The target was a bacterial DUF4926 domain-containing protein.

Target sequence: MHTINLTRRKGDRRKIYRNFVTAYPLSLVRNMIPELDRVILTTNIPEYGLEKGDMGTVVLVHQGGKGYEVEFITLDGETVAIVSLFAAQVRPISSREIAHARVIN

Starting nanobody sequence: EVQLVESGGGLVKPGGSLRLSCAASGFTGDDPRDAWFRQAPGKEREFVSAILANGYTFYADSVKGRFTISRDNAKNSLYLQMNSLRAEDTAVYYCARLEGMTALQRPGDYDYWGQGTLVTVSS

Predicted complex (target, then binder):
């Protein structure tokens, strides 16, 4: 399956991102989570007691959104971990989400 | 070839200060993540501080407020200013650079290490 065909996707700014060398270095901000945005962990990270659903903050965007440096903080402001994560390990928050608090063991 | 060389360790009394340096060469990576770790006798190597490519800094709780990490990109050098030193800060201090995708605090995943510089805090 071909992942990308730049010239055939007139509305593709919403659906498809590409690693085209020149034409669409759009890298495409639609799929990239900005620095300082909140993200939700999509997998567990047991070595730091982090679980799927934990919320963190992007402190650096790696390689145009292929990965992120994410800081996880307790509600009282103590850093739990700063972790380099692949893009698939996080997702942006949604406007229809309600925050959930988890006690760290 | 990538090389990291620490300097500035020594003997200091409690409450004193030291400034460690790490000279780096051979690096051309995009998103440098540079860190200081330390290892006390009989203990595991532990995270001290890191600095990201965008200048964000992070500190272990035990050193926050006393230690300051910095980097001089023109000199390709990493620094650790250590103030208000305590006996428990006695350790061999290492600089390191991370290129993999893992946690900043995990020493086992760092790709390049210096040889270490000894800091002794003692009366």
């Amino acid at each position: 399956m071909h992942t990308i065909n730049l010239t055939r996707r007139k509305g593709d700014r919403r659906k498809i991102y590409r690693n085209f060398v020149t034409a669409y270095p759009l890298s495409l901000v639609r799929n990239m989570i900005p620095e300082l945005d909140r993200v939700i962990l999509t997998t567990n990270i047991p070595e730091y007691g982090l679980e799927k659903g934990d919320m963190g903050t992007v402190v650096l965007v790696h390689q145009g959104g292929k990965g992120y440096e994410v800081e996880f903080i307790t509600l009282d402001g103590e850093t739990v971990a700063i972790v380099s994560l692949f893009a698939a390990q996080v997702r942006p928050i949604s406007s229809r989400e309600i925050a959930h608090a988890r006690v760290i063991n | 070839e990538v090389q990291l060389v620490e300097s500035g360790g020594g003997l200091v009394k409690p409450g004193g200060s030291l400034r460690l340096s790490c000279a780096a060469s051979g690096f051309t990576g995009d998103d440098p993540r540079d860190a200081w770790f330390r290892q006390a006798p009989g203990k595991e190597r532990e995270f001290v501080s890191a600095i990201l490519a965008n200048g964000y800094t992070f500190y272990a709780d035990s050193v926050k407020g006393r230690f300051t990490i910095s980097r001089d990109n023109a000199k390709n050098s990493l620094y650790l200013q250590m103030n208000s030193l305590r006996a428990e800060d006695t350790a061999v201090y290492y600089c390191a650079r991370l290129e993999g995708m893992t946690a900043l605090q995990r020493p086992g995943d760092y790709d390049y290490w210096g040889q270490g510089t000894l800091v002794t805090v003692s009366s």

Every structure and outcome described here was predicted by computation, and none was measured.

The first mutant changed the binder's arginine 33 to histidine in CDR1 (numbering is sequential along each chain). Arg33 had no assignable contacts, because the starting design could not be placed reliably on the target. Binding was modelled for the substitution, which hurt it. The mutant's placement was also uncertain, so no contact explained the decline.

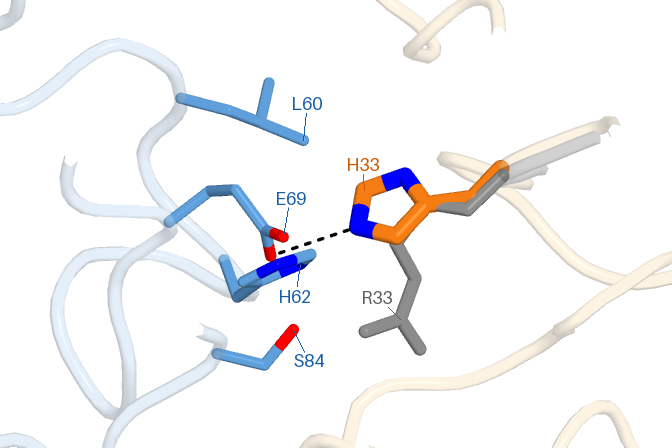
Arginine 33 (gray) to histidine (orange), with target residues Leu60, His62, Glu69 and Ser84 in blue. The close-ups each come from a single predicted structure, whose polar contacts are dashed; the text follows the consensus of the predictions, so the two can differ.

The next mutant changed tyrosine 56 to valine in CDR2, where the old side chain likewise had no defined partner. Introduced into the starting binder, the substitution left predicted affinity about the same. Val56 lay against target Leu6, but this nonpolar contact brought no evident advantage and the valine was not kept.

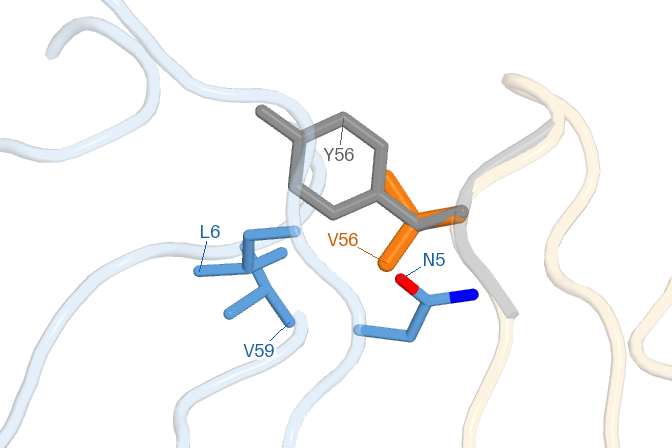
Tyrosine 56 to valine, with the old binder overlaid on the new pose beside target Asn5, Leu6 and Val59.

In CDR3, glutamine 105, whose contacts were also unresolved, was changed to valine. In silico, this mutant's affinity declined relative to the starting design. Valine cannot make the side-chain hydrogen bonds of glutamine, but without a dependable pose that explanation remained a guess.

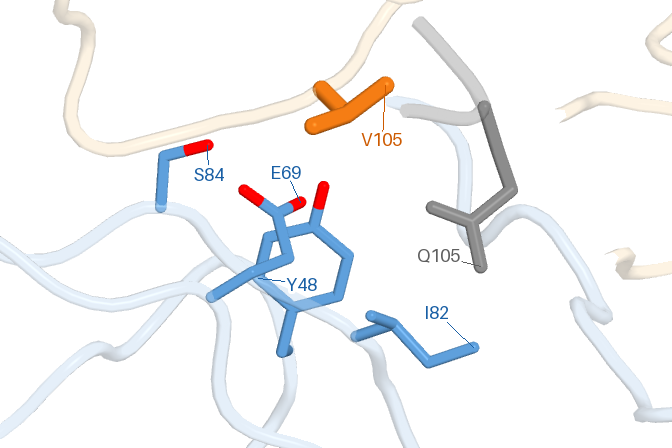
Glutamine 105 to valine, overlaid in the new pose with target Tyr48, Glu69, Ile82 and Ser84.

Changing aspartate 31 to proline altered another CDR1 residue with no established partner. When binding was computed, the substitution weakened it. The mutant found no settled position on the target. Proline removes a charge and restricts the backbone, and either effect might have contributed.

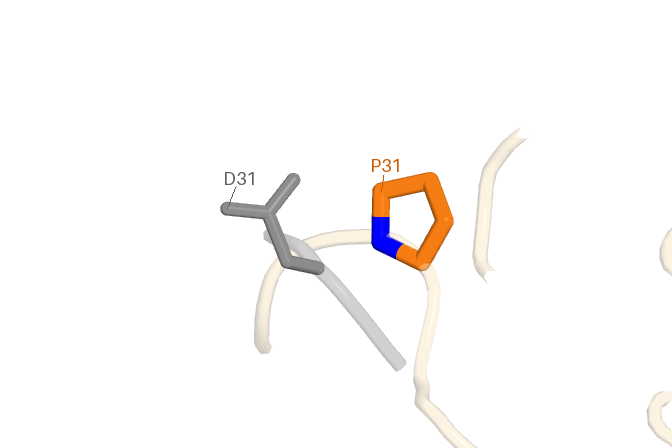
Aspartate 31 to proline, overlaid in the new pose, with no target residue near enough to draw.

Leucine 104 in CDR3, also without reliable contacts, was changed to lysine. The substitution gave a predicted affinity that was essentially conserved. The pose stayed uncertain, so the result said little about whether this position suited a charged or a nonpolar side chain.

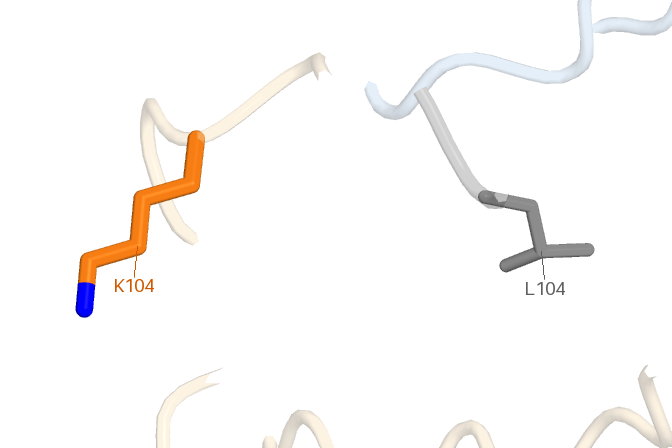
Leucine 104 to lysine, overlaid in the new pose, with no target residue in drawing range.

Two residues along, arginine 106, whose partners were equally unclear, was changed to valine. The mutant's computed affinity was on par with that of the starting design. Trading a long, charged side chain for a short, nonpolar one still produced no well-defined complex.

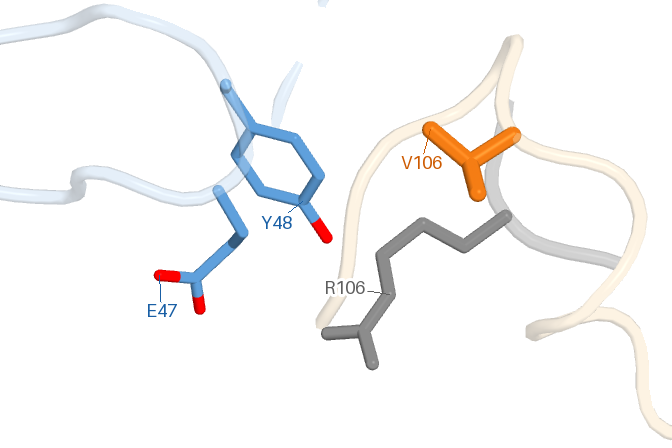
Arginine 106 to valine, with target Glu47 and Tyr48.

The next mutant changed arginine 33 to valine, again in the starting design, where the arginine's contacts were unknown. Binding was evaluated for this substitution, which was predicted to hurt it. No trustworthy pose emerged. Since histidine had also fared worse, the length or positive charge of arginine may have mattered here.

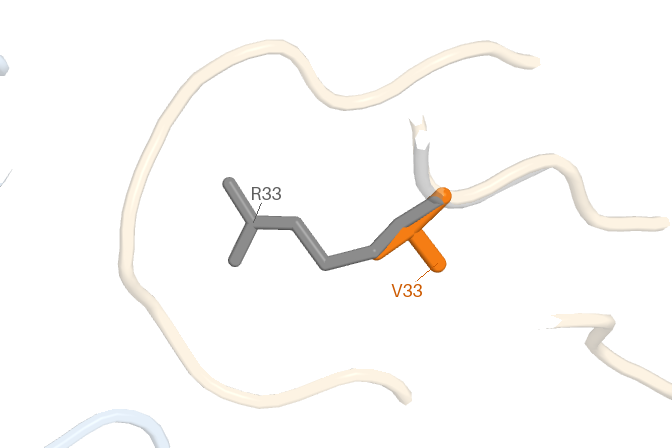
Arginine 33 to valine, overlaid in the new pose, with no target residue close enough to show.

In CDR2, alanine 53, which had no identifiable contact, was changed to valine. Introduced into the binder, this substitution improved predicted affinity. The binder now took a defined position, with Val53 resting against Leu60 on a target strand. The two added methyl groups probably helped it reach and cover that nonpolar side chain. This mutant became the best design so far.

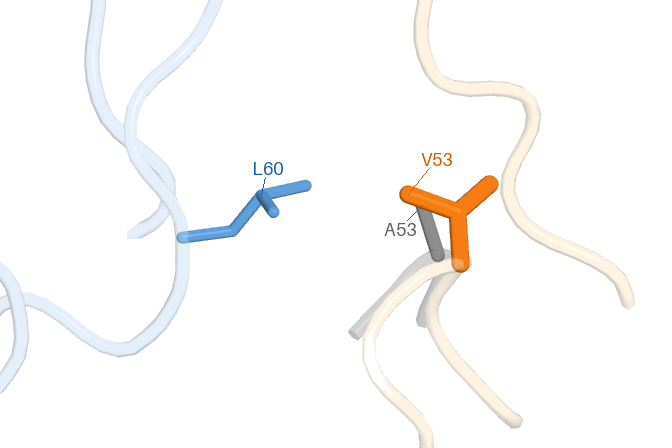
Alanine 53 to valine, overlaid in the new pose with target Leu60.

With Val53 in place, tyrosine 56 was changed to tryptophan. The tyrosine had packed against target Leu36 and Val59. In silico, the mutant's affinity was level with that of the best design so far. Trp56 touched target Arg8 and Leu36 and formed a hydrogen bond to the backbone of target Val59, while the binder's Phe58 lost its contact with that valine. The gains and losses may have cancelled, and tryptophan was not retained.

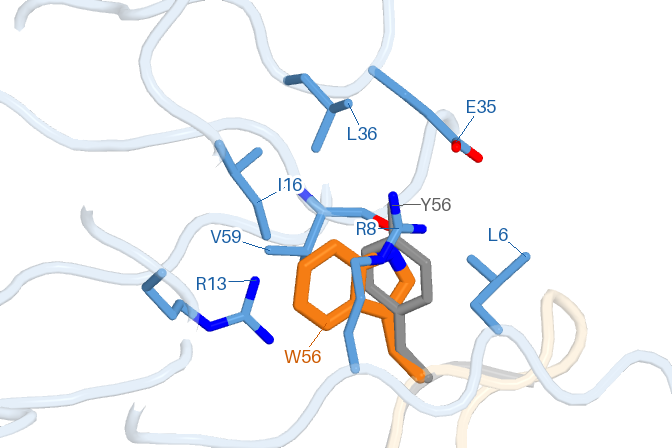
Tyrosine 56 to tryptophan, overlaid in the new pose among target residues including Arg8, Glu35, Leu36 and Val59.

Another mutant changed tyrosine 56 to asparagine, replacing the same ring that lay against target Leu36 and Val59. Binding was modelled for the substitution, which helped it. The binder shifted, and Asn56 formed a hydrogen bond to the backbone of target Val59. Tryptophan had made such a bond without benefit, so shedding the bulky ring may have mattered more, by allowing a better fit. The earlier valine was also small, but had been tried without Val53. Asn56 was carried forward.

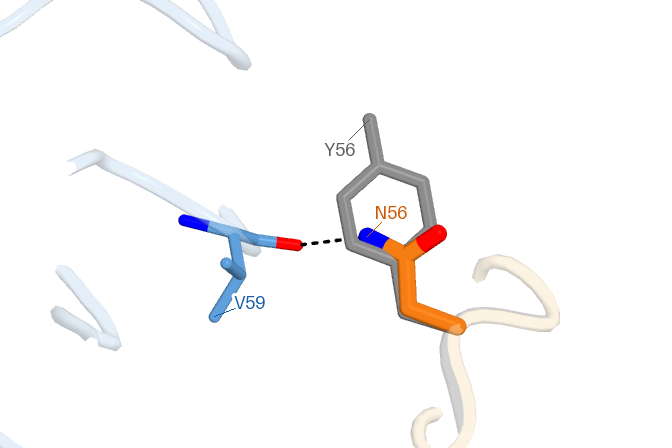
Tyrosine 56 to asparagine, overlaid in the new pose with target Val59.

In CDR3, threonine 102 was then changed to glycine. The threonine side chain had formed a hydrogen bond with target Tyr48, while its backbone bonded to both the backbone and the side chain of target Ser84. The substitution gave a predicted affinity that was greatly improved.

Gly102 kept the bonds to target Ser84 as the binder moved. The side-chain bond to target Tyr48 disappeared, as did a bond from the backbone of binder Ala103 to the same tyrosine. The contacts alone therefore did not explain the gain. Glycine needs little room and allows backbone angles that are difficult for threonine, so it plausibly let the loop lie against the target strand with less strain. Gly102 joined Val53 and Asn56 in the best design so far.

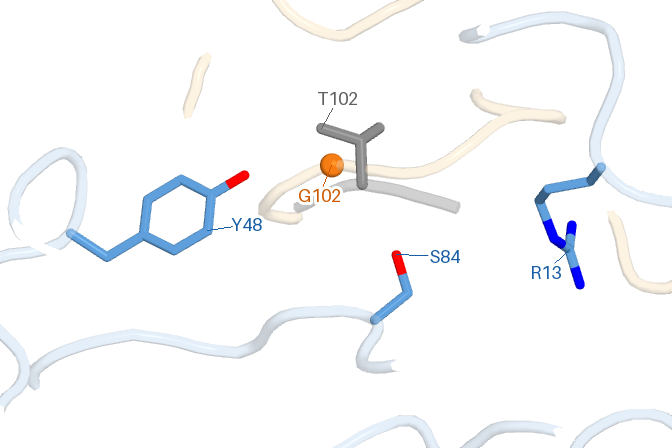
Threonine 102 to glycine, with target Arg13, Tyr48 and Ser84.

On this background, asparagine 56 was changed to proline. The asparagine had been hydrogen-bonded to target Glu35 as well as to the backbone of target Val59. In silico, the mutant's affinity was on par with that of the best design so far. The pose changed, and Pro56 only grazed target Val59. The hydrogen bonds thus seemed dispensable, consistent with compact size being the more useful property here. Asn56 stayed in the design.

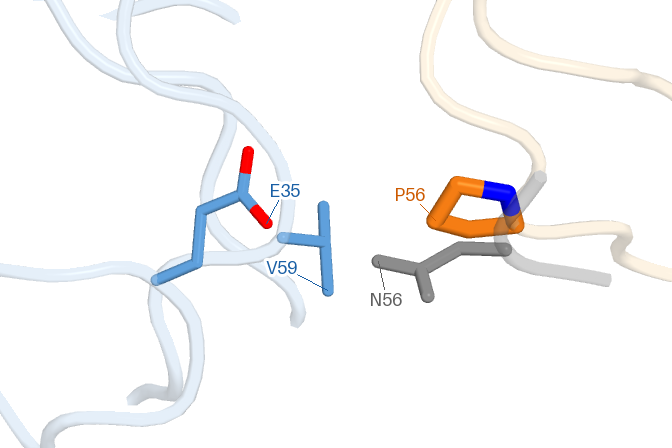
Asparagine 56 to proline, with target Glu35 and Val59.

The next mutant changed leucine 104 to tryptophan. Leu104 had met target Ile82 through both side-chain packing and a hydrogen bond between their backbones. When binding was computed, the substitution hurt it severely. The binder could no longer be placed with confidence. The large, rigid indole probably did not fit where leucine had, and so disrupted the backbone pairing. Lysine had made little difference earlier, but in a design with no defined pose to lose.

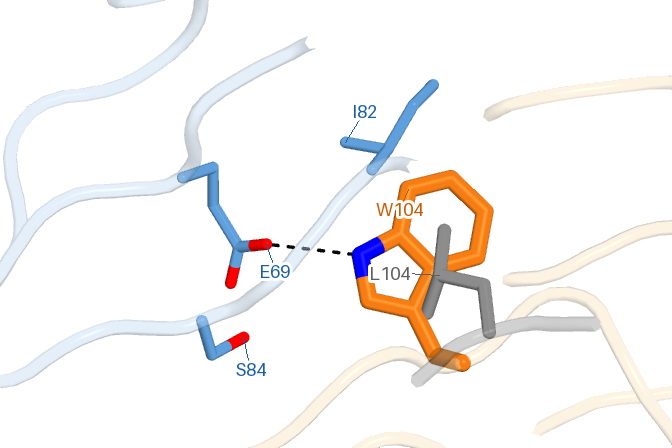
Leucine 104 to tryptophan, with target Glu69, Ile82 and Ser84.

Glycine 102, whose backbone was hydrogen-bonded to target Ser84, was changed to histidine. Introduced into the binder, this substitution badly compromised predicted affinity. His102 preserved the same bonds, although the binder shifted, so their loss was not the cause. With threonine and histidine both far behind glycine, the likely lesson was that this position had little room for a side chain or needed glycine's backbone freedom.

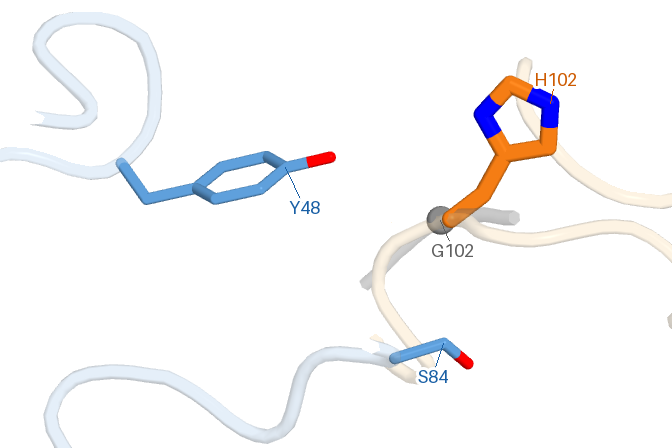
Glycine 102 to histidine, with target Tyr48 and Ser84.

In CDR2, phenylalanine 58 was changed to glutamate. Its ring had rested on target Val59, Glu71 and Ile82. The mutant's computed affinity declined relative to the best design so far. In an altered pose, Glu58 still touched target Ile82 and gained a hydrogen bond to target Thr79, but it brought a negative charge close to target Glu71. Repulsion and the loss of aromatic packing probably outweighed the new bond.

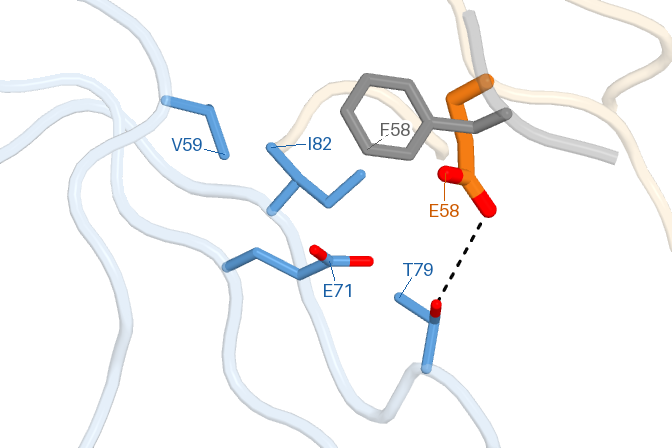
Phenylalanine 58 to glutamate, with target Val59, Glu71, Thr79 and Ile82.

Changing asparagine 54 to glutamine lengthened a CDR2 side chain by one methylene group. Asn54 had packed against target Leu60 and formed hydrogen bonds to target Glu35 and the backbone of target Val59. Binding was evaluated for the substitution, which was predicted to weaken it. Gln54 kept all of these interactions, and binder Ala103 gained a contact with target Val83, so the contacts did not account for the decline. The binder did move, perhaps accommodating the longer side chain at some cost to the overall fit.

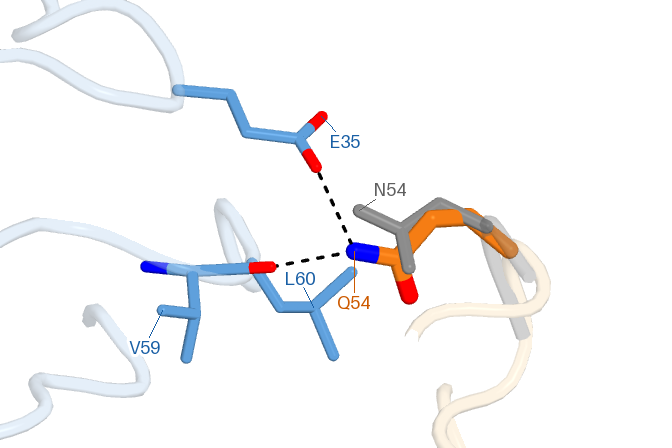
Asparagine 54 to glutamine, with target Glu35, Val59 and Leu60.

The best design overall carried three substitutions: alanine 53 to valine, tyrosine 56 to asparagine and threonine 102 to glycine. Its predicted binding was far better than that of the starting design, and its interface was modelled with moderate confidence.

Final nanobody sequence: EVQLVESGGGLVKPGGSLRLSCAASGFTGDDPRDAWFRQAPGKEREFVSAILVNGNTFYADSVKGRFTISRDNAKNSLYLQMNSLRAEDTAVYYCARLEGMGALQRPGDYDYWGQGTLVTVSS

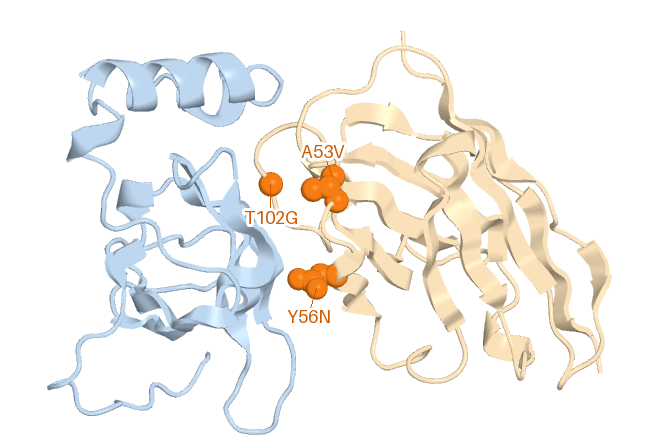
The final complex, with the target in pale blue, the binder in pale orange and the substituted positions as orange spheres.

For this target, the predictions favored a binder whose CDR3 paired backbone to backbone with a strand, joining binder Gly102 to target Ser84 and binder Leu104 to target Ile82. Glycine was strongly preferred at 102, and a medium-sized aliphatic side chain suited 104. Around them, binder Met101 covered target Ser84, Leu85 and Phe86, and the amide of binder Gln105 bonded to the target backbone at Val80 and Ile82. Binder Ala103 and Arg106 lay against target Tyr48.

In CDR2, the predictions favored nonpolar cover for target Val59 and Leu60, supplied by binder Leu52, Val53 and Phe58. A short amide suited binder position 54, while a compact residue, either asparagine or proline, served at 56. In CDR1, binder Asp31 formed a hydrogen bond with target His62, and binder Arg33 made a salt bridge with target Glu69. Both appeared worth keeping, as did binder Gln105, although their replacements were tried only before the pose was defined.

The changes to avoid, by these predictions, were added bulk at binder positions 102 and 104, a longer amide at 54, and a negative charge at 58 beside target Glu71. Side chains that fitted the available space were favored over those that merely added a contact.